Interviewer: What surface does this nanobody cover on its target, bacterial tRNA(Ile)-lysidine synthase?

Designer: A largely hydrophobic patch built from helix, strand and loop residues, with several charged side chains among them. Every structure and outcome here is computed, so each verdict reflects a predicted interface and no laboratory measurement.

Interviewer: The target sequence is: MQFGRFRVAARLARCQGPASVAEPALARDRLPATLTVRSWRPGDRIRPLGLGGTKTLQDVFTDAKVPRALRAELPVVEAAGEIAWVAGVCVSERFAARPREPAVVLSARLARGDGDSAEG

The starting nanobody is: EVQLQASGGGLVQAGGSLRLSCAASRSISDALFMGWYRQAPGKQRELVASILSDGYTSYPDSVKGRFAISRDNAENTVYLQMNSLKPEDTAVYYCNTFRFGEGSFWGQGTQVTVSS

Numbering runs sequentially along each chain, with no antibody scheme. The first round makes Phe98Leu in the binder's CDR3. What does that residue touch, and what happens?

Designer: Phe98 rests against target Val66, Pro67 and Leu70. The edit underperforms in silico, so the baseline, meaning the best design so far, remains the starting one. The variant has no reliable predicted pose. Leucine may be too small to replace the ring.

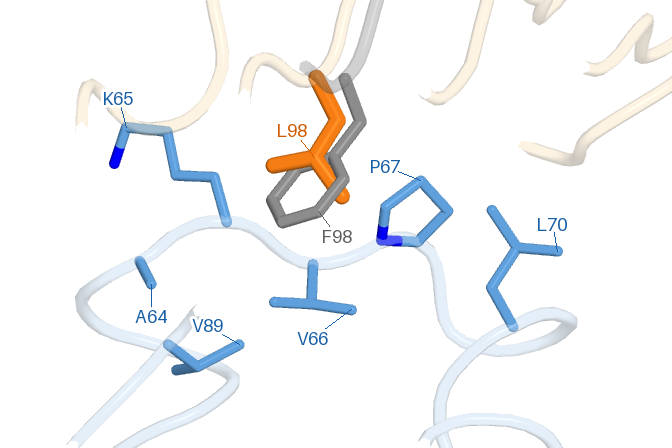
Binder edit Phe98Leu near target Val66, Pro67 and Leu70, with the old side chain gray, the new one orange and target residues blue. Here and below, any dashes link polar atoms that lie close in one sampled model; the description keeps to bonds found in a majority of the models.

Interviewer: What about Ser104Phe, also in CDR3?

Designer: Ser104 lies against target Lys65. This variant underperforms too and is dropped. It cannot be placed on the target with confidence, so it is only a guess that a rigid ring fits poorly here.

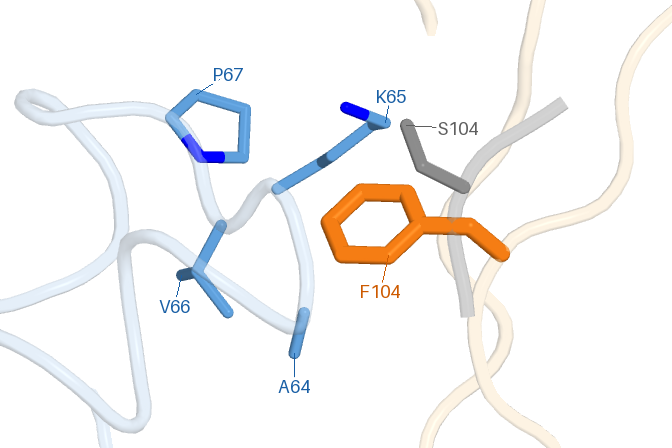
Binder edit Ser104Phe beside target Ala64, Lys65, Val66 and Pro67.

Interviewer: In CDR2, Ser53 only grazes target Leu110. How does Ser53Phe fare?

Designer: It outperforms by a wide margin and becomes the baseline. Phe53 contacts target Arg5, Leu70, Glu73 and Leu110. The pose shifts, and target Lys65 now meets binder Phe98 instead of Ser104. The ring probably fills space that serine leaves open, covering the leucines and the carbon stems of the charged residues.

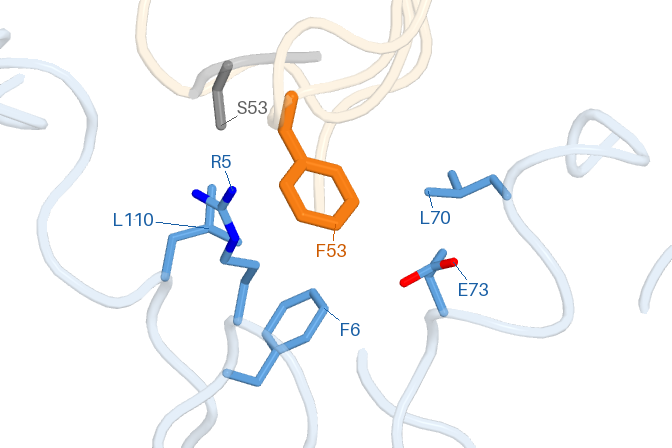
Binder edit Ser53Phe among target Arg5, Phe6, Leu70, Glu73 and Leu110.

Interviewer: The next round pairs Phe98Tyr with Arg99Tyr. What follows?

Designer: Phe98 now touches target Lys65, Val66, Pro67 and Leu70, while binder Arg99 has no stable contact. The pair outperforms the baseline, and both edits carry forward. Tyr98 keeps all those partners except Lys65, whose backbone gains a hydrogen bond from binder Ser104. Tyr99 finds no lasting partner. CDR3 may settle more favorably, but neither edit can take the credit alone.

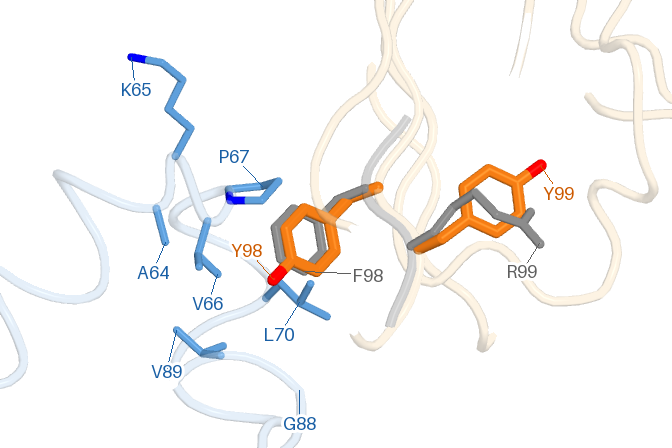
Binder edits Phe98Tyr and Arg99Tyr, with target Lys65, Val66, Pro67 and Leu70.

Interviewer: And Phe53Ser, on this new background?

Designer: That removes the ring touching target Arg5, Leu70, Glu73 and Leu110. The result underperforms, so Phe53 stays. Serine hydrogen-bonds to target Arg5, and binder Phe33 picks up target Leu70, but these apparently cannot replace the buried ring.

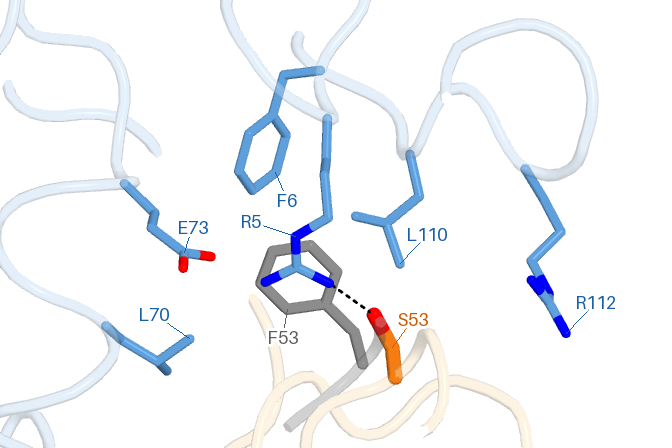
Binder edit Phe53Ser near target Arg5, Leu70, Glu73 and Leu110.

Interviewer: What happens with Phe33Met in CDR1 together with Phe100Thr in CDR3?

Designer: Phe33 sits on target Pro67, and Phe100 nestles among target Phe6, Ala22, Trp85, Ala87, Gly88 and Ala108. The double edit underperforms badly and is discarded, with no dependable pose to inspect. Small, polar threonine seems a poor match for that hydrophobic hollow, though either edit could be responsible.

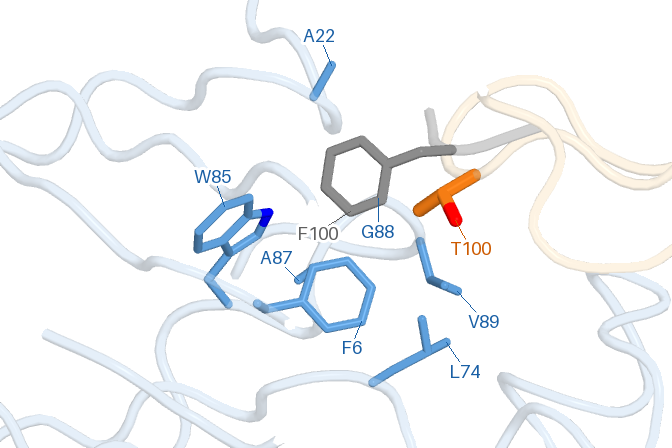
Binder edit Phe100Thr, laid onto the earlier design's pose, among target Phe6, Ala22, Trp85, Ala87 and Gly88.

Interviewer: And Phe33Lys by itself?

Designer: It replaces the ring on target Pro67, and the baseline far outperforms it. No convincing pose emerges. Proline often stacks well against an aromatic face, which a flexible, charged lysine presumably cannot imitate.

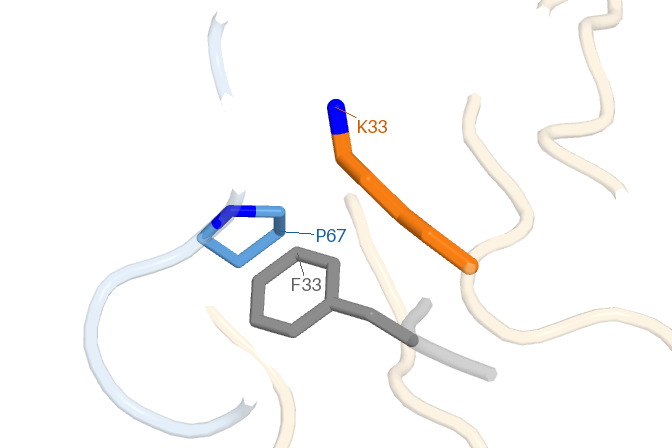
Binder edit Phe33Lys beside target Pro67.

Interviewer: How does Gly101Gln in CDR3 compare?

Designer: Gly101 makes a backbone-to-backbone hydrogen bond with target Gly88. Glutamine underperforms heavily and is not kept. It touches target Ala22 and hydrogen-bonds to its backbone, but binder Phe100 loses target Ala22 and Trp85. A side chain here seems to pull the neighboring ring out of place, costing more than the new bond provides.

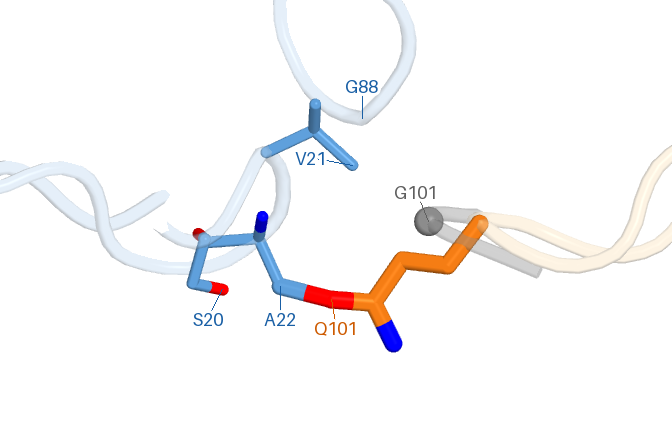
Binder edit Gly101Gln near target Val21, Ala22 and Gly88.

Interviewer: What does Tyr56Lys do in CDR2?

Designer: Tyr56 touches target Arg5 in the starting design, but has no persistent contact in the current one. Lysine outperforms it in silico and joins the baseline. Lys56 has no persistent contact either, so the contacts leave this gain unexplained.

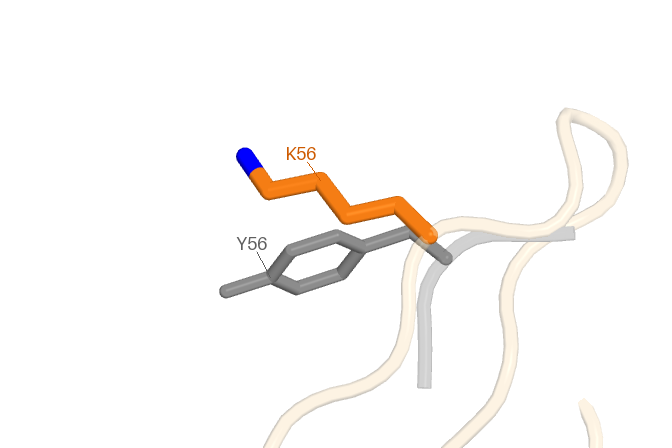
Binder edit Tyr56Lys, with no target residue close enough to be drawn.

Interviewer: Next is Phe33Ile, at the ring that meets target Pro67. What is the verdict?

Designer: It underperforms, and Phe33 remains. Ile33 reaches target Pro67, Ala69 and Leu70, and binder Leu52 also meets that leucine. Touching more residues need not mean fitting better, and a branched chain may cover the proline less well than a flat ring.

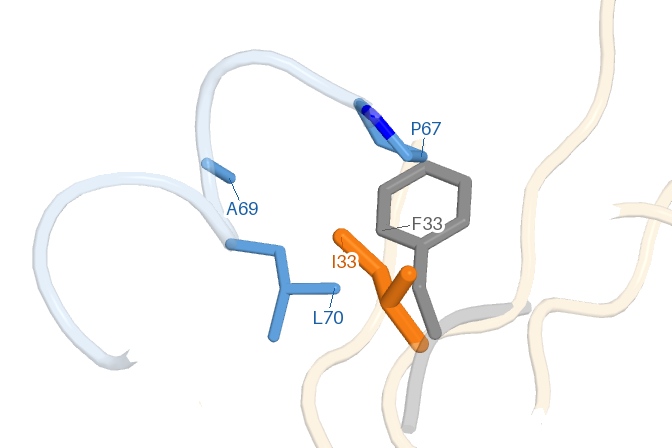
Binder edit Phe33Ile with target Pro67, Ala69 and Leu70.

Interviewer: And Gly101Arg?

Designer: In this baseline, Gly101 only brushes target Val21, Ala22 and Gly88. Arginine underperforms by a long way, so glycine stays. Arg101 contacts target Ala22 and forms a salt bridge with target Glu23. However, binder Phe100 loses target Trp85, and binder Ser104 loses its bond to target Lys65. As with glutamine, the added side chain appears to unsettle CDR3.

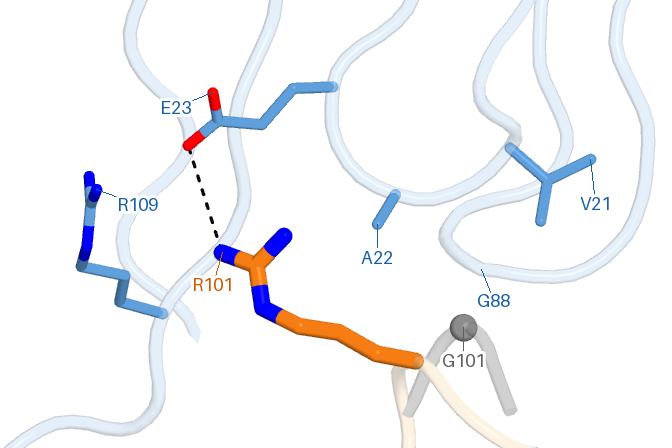
Binder edit Gly101Arg near target Val21, Ala22, Glu23 and Gly88.

Interviewer: Binder Tyr98 covers target Val66, Pro67 and Leu70. What comes of Tyr98Ile?

Designer: The variant greatly underperforms and is set aside. Ile98 retains target Pro67 and Leu70 but loses Val66, and the hydrogen bond from binder Ser104 to target Lys65 disappears. Together with the leucine result, this suggests that the position needs the reach and breadth of an aromatic ring.

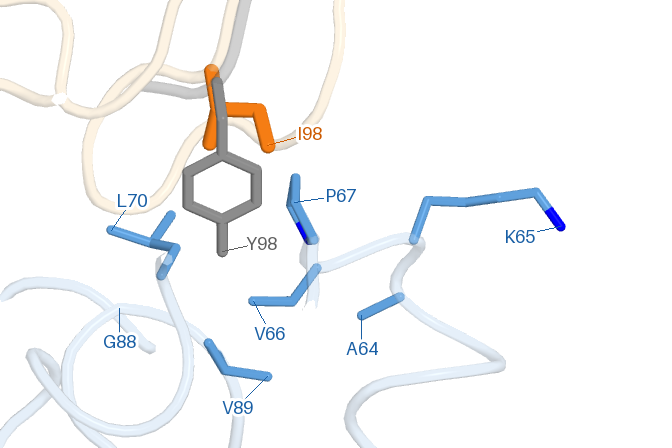
Binder edit Tyr98Ile beside target Lys65, Val66, Pro67 and Leu70.

Interviewer: How about Leu32Arg in CDR1?

Designer: Leu32 is tucked against target Phe6, Leu70 and Leu110. The edit underperforms sharply, leaving the baseline unchanged. The pose is too uncertain to read, but burying a charge among those nonpolar groups is probably costly.

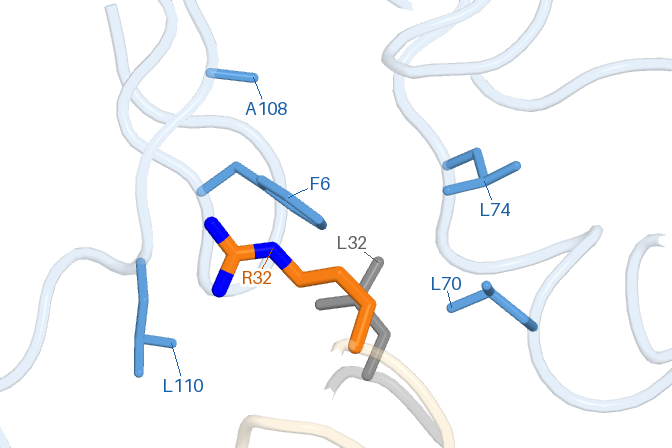
Binder edit Leu32Arg among target Phe6, Leu70, Leu74 and Leu110.

Interviewer: And Ser29His in the same loop?

Designer: Ser29 has no consistent partner on the target. The variant performs about level with the baseline and is not adopted. His29 just skims target Arg112, likely too lightly to matter.

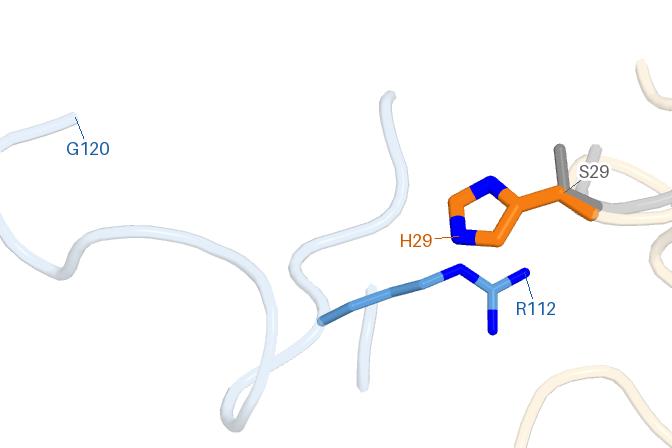
Binder edit Ser29His with target Arg112 and Gly120.

Interviewer: What does Leu32Tyr give?

Designer: It replaces the leucine against target Phe6, Leu70 and Leu110. The baseline outperforms it by a large margin, so Leu32 is retained. Again there is no trustworthy pose. Tyrosine and arginine are both larger and more polar than leucine, which suggests a snug, nonpolar site.

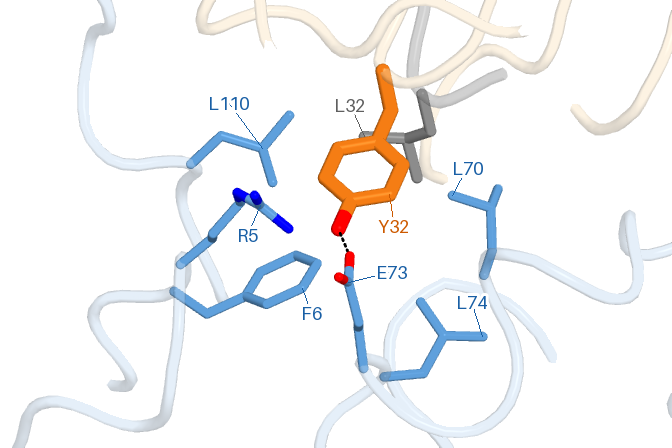
Binder edit Leu32Tyr near target Phe6, Leu70, Glu73 and Leu110.

Interviewer: Binder Ser104 currently hydrogen-bonds to the backbone of target Lys65. How does Ser104Leu fare?

Designer: It outperforms the baseline and is carried forward. Leu104 gives up the hydrogen bond and leans against that lysine, plausibly on its hydrocarbon stem. Since phenylalanine underperforms here, shape may matter as well as hydrophobicity, although that comparison comes from the starting design, before the pose shifts.

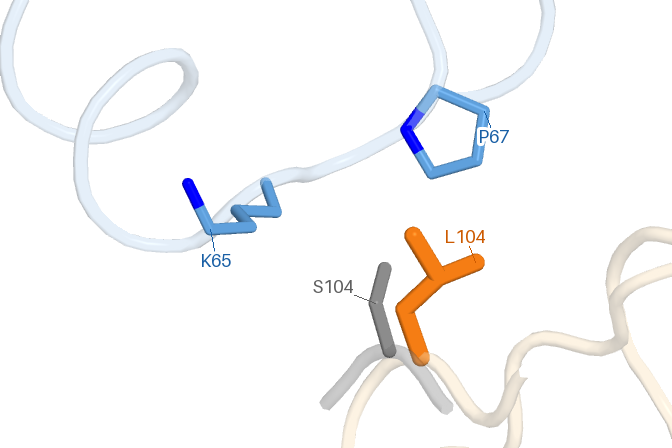
Binder edit Ser104Leu beside target Lys65 and Pro67.

Interviewer: And Phe33Leu?

Designer: Phe33 still rests on target Pro67. Leucine underperforms and is not kept. It preserves the proline contact, and binder Leu52 gains target Leu70. As with isoleucine, hydrophobicity alone seems unable to stand in for the aromatic face.

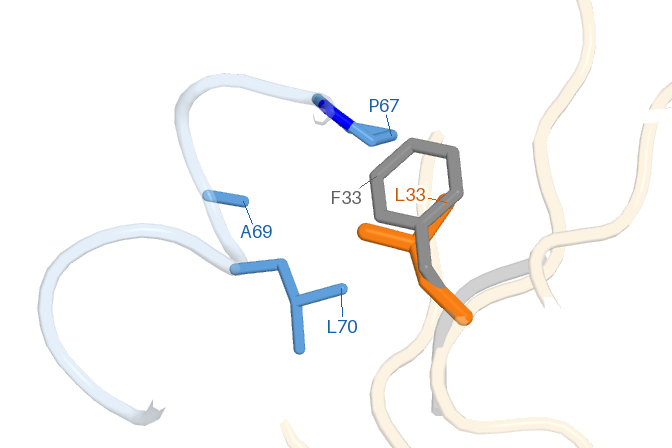
Binder edit Phe33Leu with target Pro67, Ala69 and Leu70.

Interviewer: Which design comes out best overall?

Designer: The one carrying Ser53Phe, Tyr56Lys, Phe98Tyr, Arg99Tyr and Ser104Leu. It far outperforms the start in silico, and its interface is predicted with confidence, though whether it really binds is unknown.

Its sequence is: EVQLQASGGGLVQAGGSLRLSCAASRSISDALFMGWYRQAPGKQRELVASILFDGKTSYPDSVKGRFAISRDNAENTVYLQMNSLKPEDTAVYYCNTYYFGEGLFWGQGTQVTVSS

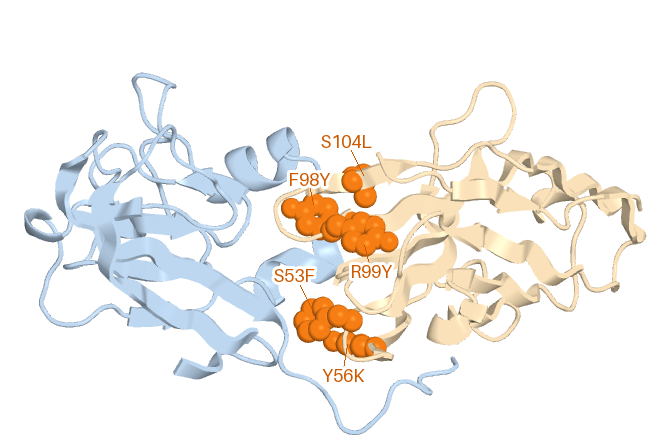
The whole final complex, with the target pale blue, the binder pale orange and side chains that differ from the start as orange spheres.

Interviewer: So what does this target want from a binder?

Designer: The predictions favor hydrophobic side chains shaped to each site. Binder Phe53 has the clearest support, since adding it helps greatly and removing it hurts. It ends up against target Arg5, Phe6, Leu70, Glu73 and Leu110, sharing part of that surface with the compact binder Leu32. Around target Pro67, they favor aromatic rings at binder positions 33 and 98, and beside target Lys65, a leucine at binder position 104.

Binder Phe100 fills the hollow by target Trp85, although no edit isolates its contribution, and glycine at binder position 101 appears to keep it seated. Binder Lys56 and Tyr99 come with improvements but have no clear role at the interface.

The predictions disfavor charge or extra bulk at binder position 32, nonaromatic replacements at 33 and 98, serine at 53, and long side chains at 101. In these models, a new hydrogen bond or salt bridge does not make up for disturbed aromatic packing.